Designing a minibinder for a DUF4232 protein from Nocardia

A tryptophan on a loop is the landmark of this site on a DUF4232 domain-containing protein from Nocardia. Around it lie other hydrophobic loop residues, a tyrosine on a strand, and a helix bearing another tryptophan and an arginine.

Target sequence: MRYRILTLTLAAAALAGSTAAFTGAAGANVPWCNTSRIQASVTAGEQLGSNLRTAQITLRNISSETCRTQGYPGVDLAVWGQPGQHAVRNGATGHLIELDPGQSAAATLTYKFGATDWIANELVVTPPDNTRPLRLYWDWRKLGSVTFDQPGAVTISPLRA

The starting minibinder, 63 residues long: MLSKKEVAKLFKELLKLLVKMVKNGASDEDLERAEELMDKASGEKTAESFKEAYDFLKEVANR

The two are predicted to dock like this:
Amino acid sequence: MRYRILTLTLAAAALAGSTAAFTGAAGANVPWCNTSRIQASVTAGEQLGSNLRTAQITLRNISSETCRTQGYPGVDLAVWGQPGQHAVRNGATGHLIELDPGQSAAATLTYKFGATDWIANELVVTPPDNTRPLRLYWDWRKLGSVTFDQPGAVTISPLRA
Amino acid sequence: MLSKKEVAKLFKELLKLLVKMVKNGASDEDLERAEELMDKASGEKTAESFKEAYDFLKEVANR
């Protein structure tokens, strides 16, 4: 019996399975929470002294499927569509979160406020590992005018359930 | 419509005026109107809408 000839070409195609490494992010059929699945909102947090506040940035799964998210949202405070200031990551470790339909995760924005040369009116939120942002109103008269006079004036935490 | 560069330059000037309004204690009504005019200018990107915003903010900021 002489069946030795057919195995070499199929094995080489299977070793291009580096594509599986890229699709492995989809894991147990739970997709990543992309921007189209997410509704963002911002709410006032705590006053942490005379010129420091927090706000909560909430990402809610508005799709009909469970999705996964992990890490830091990208957060920018912008001035009427013009480039503003990017929030610096606070260095905490983010954990994997599964969001069922209607569930939320939140990140804490920490910012200086008060007498400032800058007034932002937009909060631009990009879900982790996404490139398309969600644009929100930054109610600067209620949440405070943000002081962006130096790097690290605004920080963002990772998402938490 | 104005170019992106022209829009950016004009918004820098509007922001300076808005900051001056706030520092001078402009009323909530004037700040709301200023924001409406800046929103309109951002959306329309026309010389007319920017002039309307600039004229209002400058007048209030210089009271």

The binder meets the site with two helices. On its first helix, F11, L15, L18, V19 and V22 lie against a target surface that includes V79, I119, W140 and the landmark W80, while K23 pairs with the target's D117. On its second helix, L31 and E32 meet the target's R141, and E35, M38, D39 and S42 gather around W80.

Every structure and outcome here is predicted by a model, and binding was never measured. Each trial makes a mutation in the running best, which is initially the starting design.

Trial 1. D39M, in the binder's second helix, ranks far lower than the start. The aspartate forms a hydrogen bond with the target's W80, and with methionine the model cannot place the binder reliably. A carboxylate is a good partner for a tryptophan's ring NH, and methionine is probably a poor substitute.

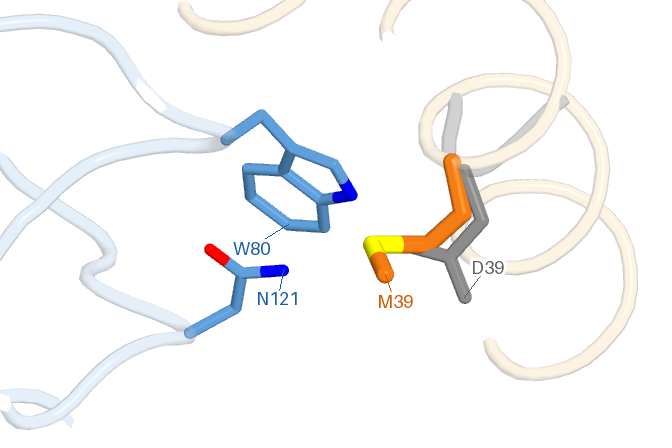
D39M laid onto the earlier pose, with the old side chain in gray, the new one in orange, and target residues W80 and N121 in blue. In every panel, a dashed line is a polar contact in that particular model; the text follows the consensus of the predictions, so the two can differ.

Trial 2. M38D, one position earlier, is predicted to be severely damaging. The methionine rests against the target's W80, whereas the aspartate variant has no convincing docked arrangement. A short, charged side chain would cover the ring poorly and be costly to shield from water.

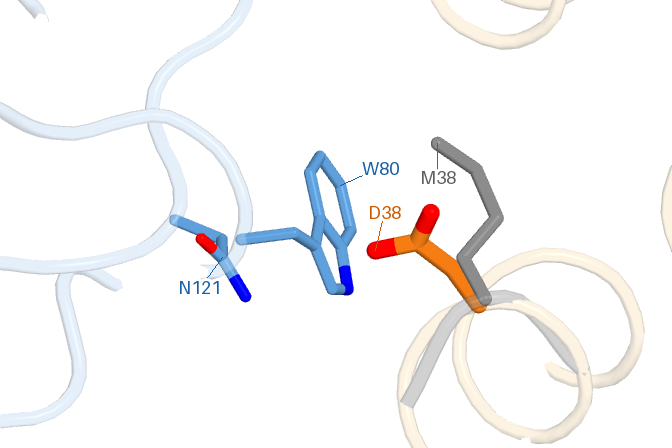
M38D laid onto the earlier pose, beside target residues W80 and N121.

Trial 3. With E35M, also in the second helix, the design ranks far worse. The glutamate lies against the target's W80 and hydrogen bonds to its Y137, and the methionine variant's placement is uncertain. Methionine has a similar reach, which suggests that the polar tip is what matters.

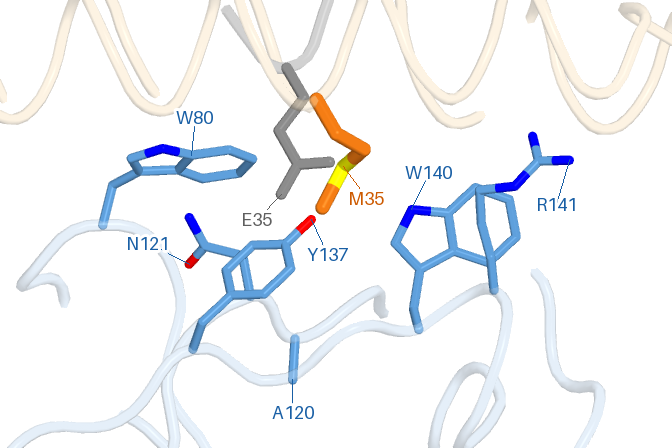
E35M among target residues including W80, Y137, W140 and R141.

Trial 4. L15V, in the first helix, improves the modelled interface greatly and becomes the running best. The leucine contacts the target's V79, while the valine meets W80 and W118, and the binder's V19 also gains contact with W118. A shorter hydrophobic side chain may let this helix settle more snugly against the target's loops.

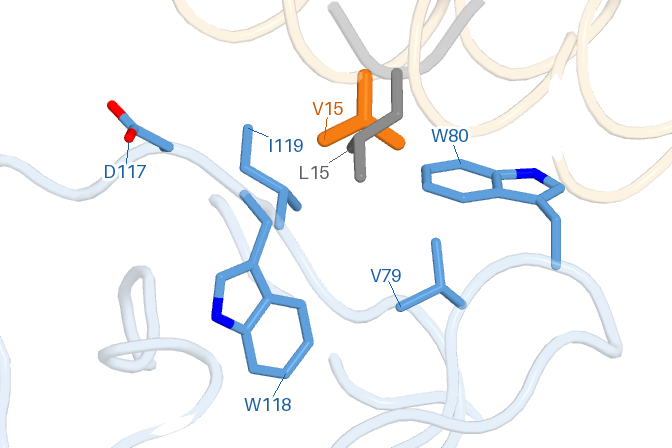
L15V with target residues V79, W80, D117, W118 and I119.

Trial 5. E32D, in the second helix, ranks higher and is carried forward alongside L15V. The glutamate both leans on the target's R141 and forms a salt bridge with it. Aspartate, one carbon shorter, keeps only the salt bridge. It may give up less flexibility in making the pair, though the contacts alone do not explain the gain.

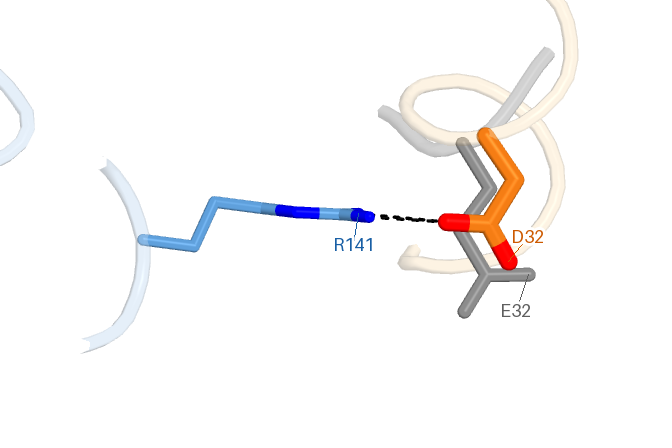
E32D beside the target's R141.

Trial 6. After L18Y, in the first helix, the modelled interface deteriorates sharply. The leucine sits among the target's W80, I119 and W140. Tyrosine still touches W80 and I119 and hydrogen bonds to W140, but the binder shifts. Despite some new contacts, its F11 leaves the target's Q82, its V19 leaves I119, and its E35 loses a hydrogen bond to W140. The ring seems too large for the original fit.

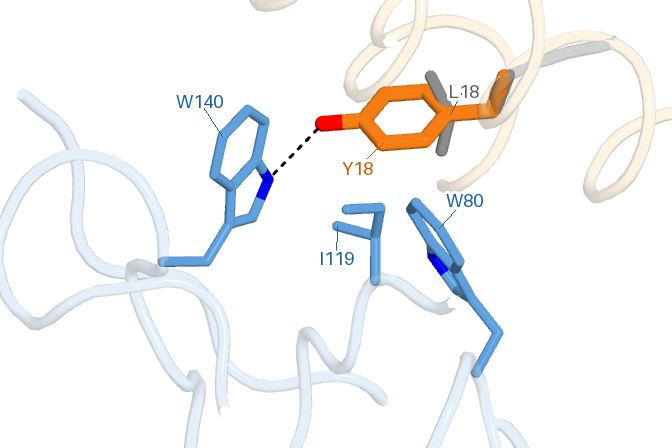
L18Y with target residues W80, I119 and W140, the old binder laid onto the new pose.

Trial 7. L31W, in the second helix, ranks far lower. The leucine nestles against the target's W140 and R141, and with tryptophan no dependable complex emerges. The double ring probably needs more room than the target's helix leaves it.

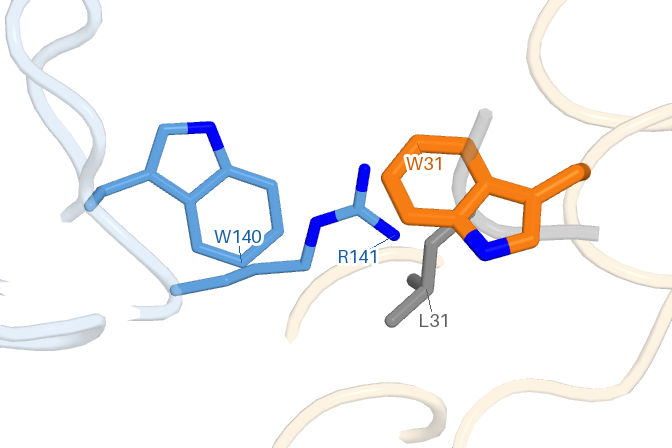
L31W laid onto the earlier pose, next to target residues W140 and R141.

Trial 8. E35I is predicted to be damaging. In the running best, the glutamate lies against the target's W80, Y137 and W140, hydrogen bonds to Y137 and W140, and forms a salt bridge with R141. Isoleucine merely grazes W80, W140 and R141. The lost polar bonds likely outweigh a new contact between the binder's V22 and the target's T116.

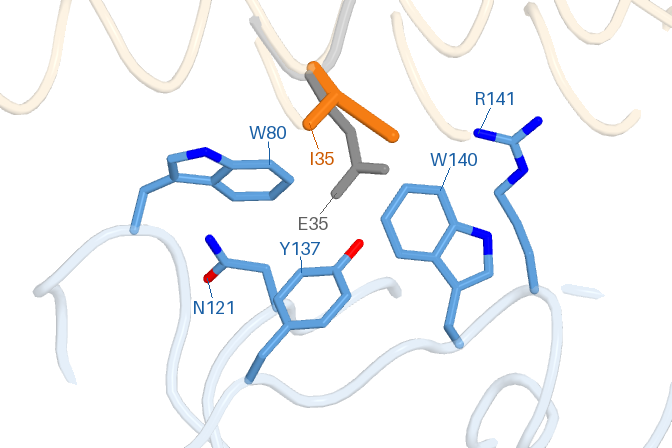
E35I with target residues W80, N121, Y137, W140 and R141.

Trial 9. D32P ranks much worse than the running best. The aspartate's salt bridge to the target's R141 gives way to a glancing contact, and the binder's D28 loses its own bridge to that arginine. Proline has neither a charge nor a backbone NH, so it may disturb the helix as well as removing the pairing.

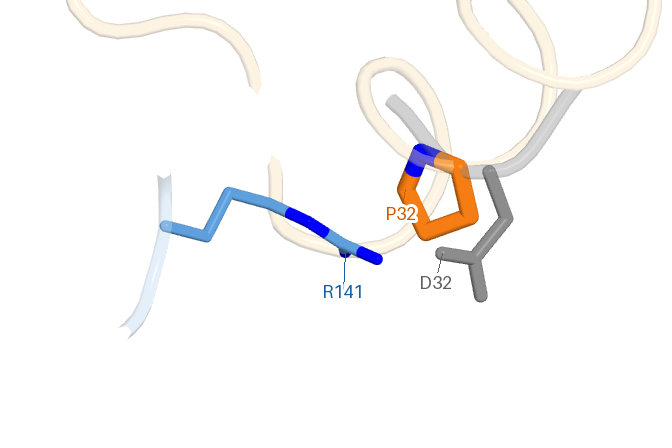
D32P next to the target's R141.

Trial 10. D28N, in the second helix, is predicted to be tolerated, ranking about the same, and is not carried forward. The aspartate's salt bridge with the target's R141 disappears, and asparagine hardly reaches that residue. The bridge may be dispensable because the binder's D32 and E35 remain available to pair with the arginine.

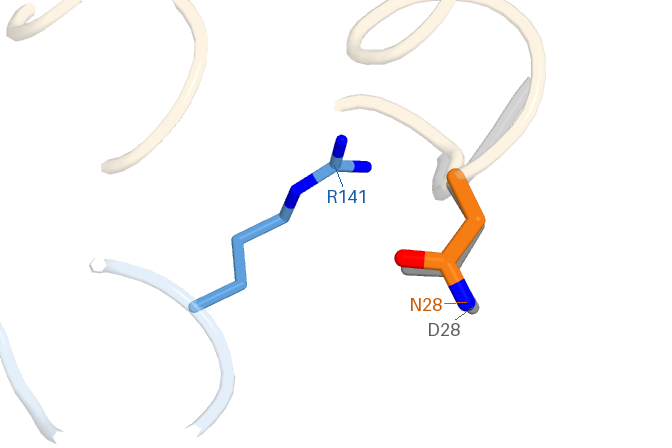
D28N and target residue R141.

Trial 11. With L31R, the modelled interface deteriorates badly. Leucine fits against the target's W140 and R141, but the arginine variant cannot be positioned with any certainty. Repulsion from R141 is a plausible cause, and since tryptophan also fares poorly here, size may contribute.

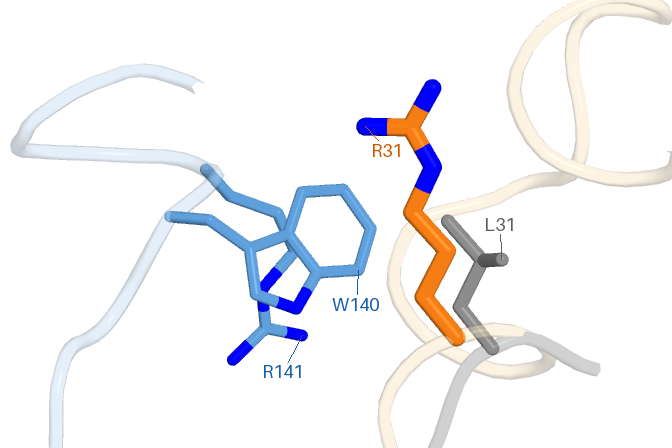
L31R with target residues W140 and R141.

Trial 12. V15F ranks far lower. In the running best's model, the valine only brushes the target's V79, W80 and I119, and with phenylalanine the prediction yields no trustworthy placement. Light contact need not mean spare room: together with valine's advantage over leucine, this suggests that the position suits a small side chain.

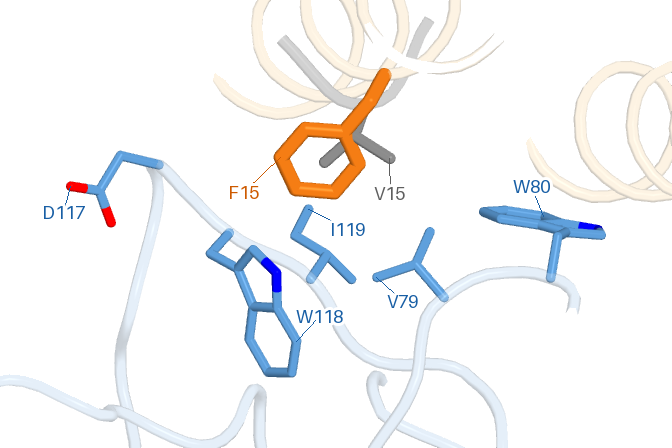
V15F among target residues V79, W80, D117, W118 and I119.

Trial 13. F11A, in the first helix, leaves the ranking essentially unchanged and is not kept. Phenylalanine lies against the target's W80 and Q82, while alanine just skims Q82. The binder's V15 gains contact with the target's V79, and its S42 loses a hydrogen bond to the W80 backbone. Either these changes offset one another or the phenyl ring contributes little.

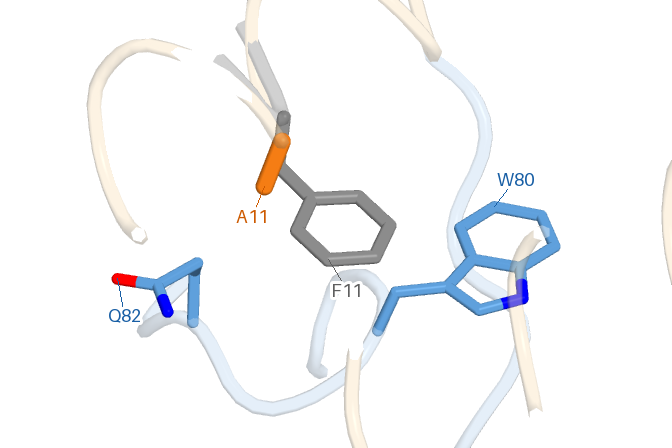
F11A beside target residues W80 and Q82.

Trial 14. F11I is predicted to be advantageous, and the running best becomes F11I/L15V/E32D. Isoleucine keeps phenylalanine's contacts with the target's W80 and Q82, although the binder's S42 again loses its hydrogen bond to the W80 backbone. A medium-sized side chain may fit more easily than the ring while supplying packing that alanine lacks, but the contacts do not settle the reason.

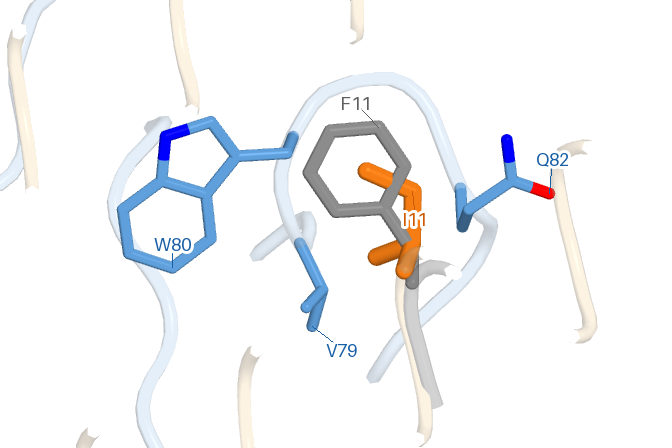
F11I with target residues V79, W80 and Q82.

Trial 15. E35W ranks far worse. Tryptophan spreads across the target's W80, I119, N121, Y137 and W140, but lacks glutamate's hydrogen bonds to Y137 and W140 and its salt bridge with R141. As with methionine and isoleucine, hydrophobic surface appears unable to stand in for the carboxylate.

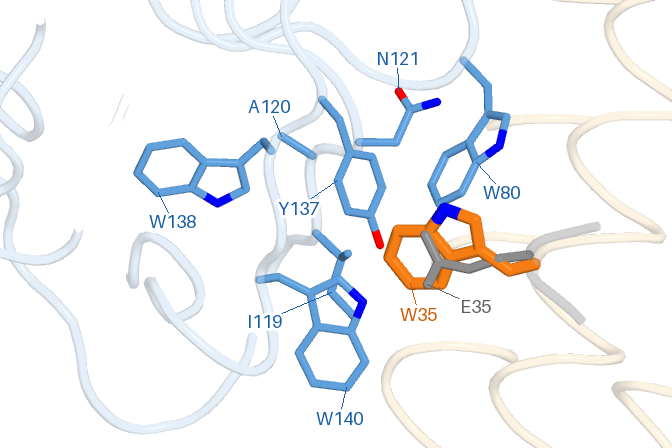
E35W among target residues including W80, I119, N121, Y137 and W140.

Trial 16. V7E, early in the first helix, ranks about level with the running best, so valine stays. Both side chains make only faint contact with the target's Q82. The position is on the fringe of the interface, where a new charge can probably remain in water.

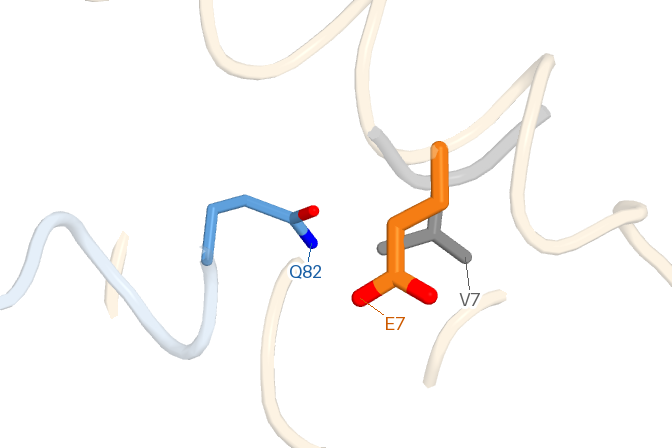
V7E near the target's Q82.

Trial 17. The modelled interface deteriorates with S42I, in the second helix. Serine and isoleucine both rest against the target's W80, so the contacts offer no clear explanation. The bulkier, branched side chain may sit less comfortably beside the loop.

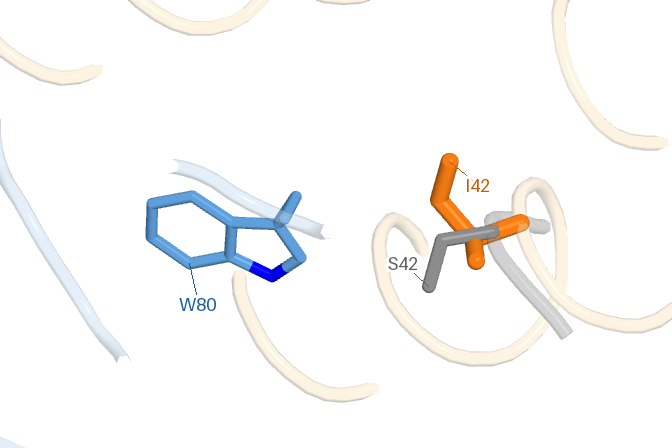
S42I beside the target's W80.

Trial 18. V15K ranks lower. Valine now sits against the target's W80, whereas lysine contacts V79 and W118 instead. A long, charged side chain is probably ill suited to these hydrophobic neighbors, and like leucine and phenylalanine, it is larger than valine.

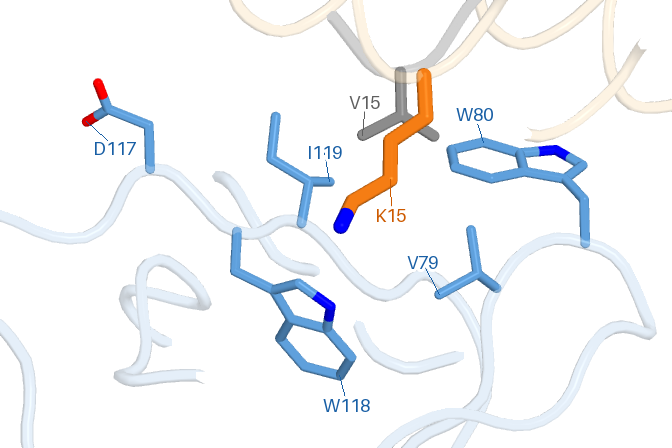
V15K with target residues V79, W80, D117, W118 and I119.

The best design overall is F11I/L15V/E32D, which ranks far higher than the start and has a confidently predicted interface.

Final sequence: MLSKKEVAKLIKELVKLLVKMVKNGASDEDLDRAEELMDKASGEKTAESFKEAYDFLKEVANR

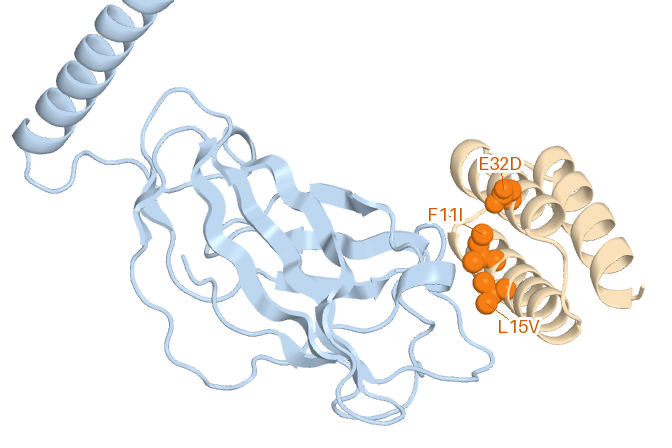
The final complex, with the target in pale blue, the binder in pale orange, and the side chains changed by F11I/L15V/E32D as orange spheres.

The predictions favor a binder that surrounds the target's W80 with modestly sized side chains. On the binder's first helix, that means isoleucine at 11, a compact valine at 15, and leucine at 18, which also reaches the target's I119 and W140. The binder's V19 and V22 extend this face, though neither is varied here. On the second helix, the preferred residues beside W80 are a hydrophobic M38, a hydrogen-bonding D39 and a small S42, each compared with just one alternative.

Toward the target's helix, the predictions favor well-placed acids. The binder's E35 links the target's Y137, W140 and R141, and outranks every hydrophobic replacement tried. Aspartate at binder position 32 is the preferred partner for R141 there, with leucine at 31 lying against the same arginine. The binder's positions 7 and 28 appear more forgiving.

The changes to avoid in the binder, according to these models, are aromatic rings at 15, 18 and 31, positive charges at 15 and 31, proline at 32, aspartate at 38, and hydrophobic replacements at 35, 39 and 42. Even on a site this rich in tryptophan, the predicted interface is best served by a close fit and matched polar partners.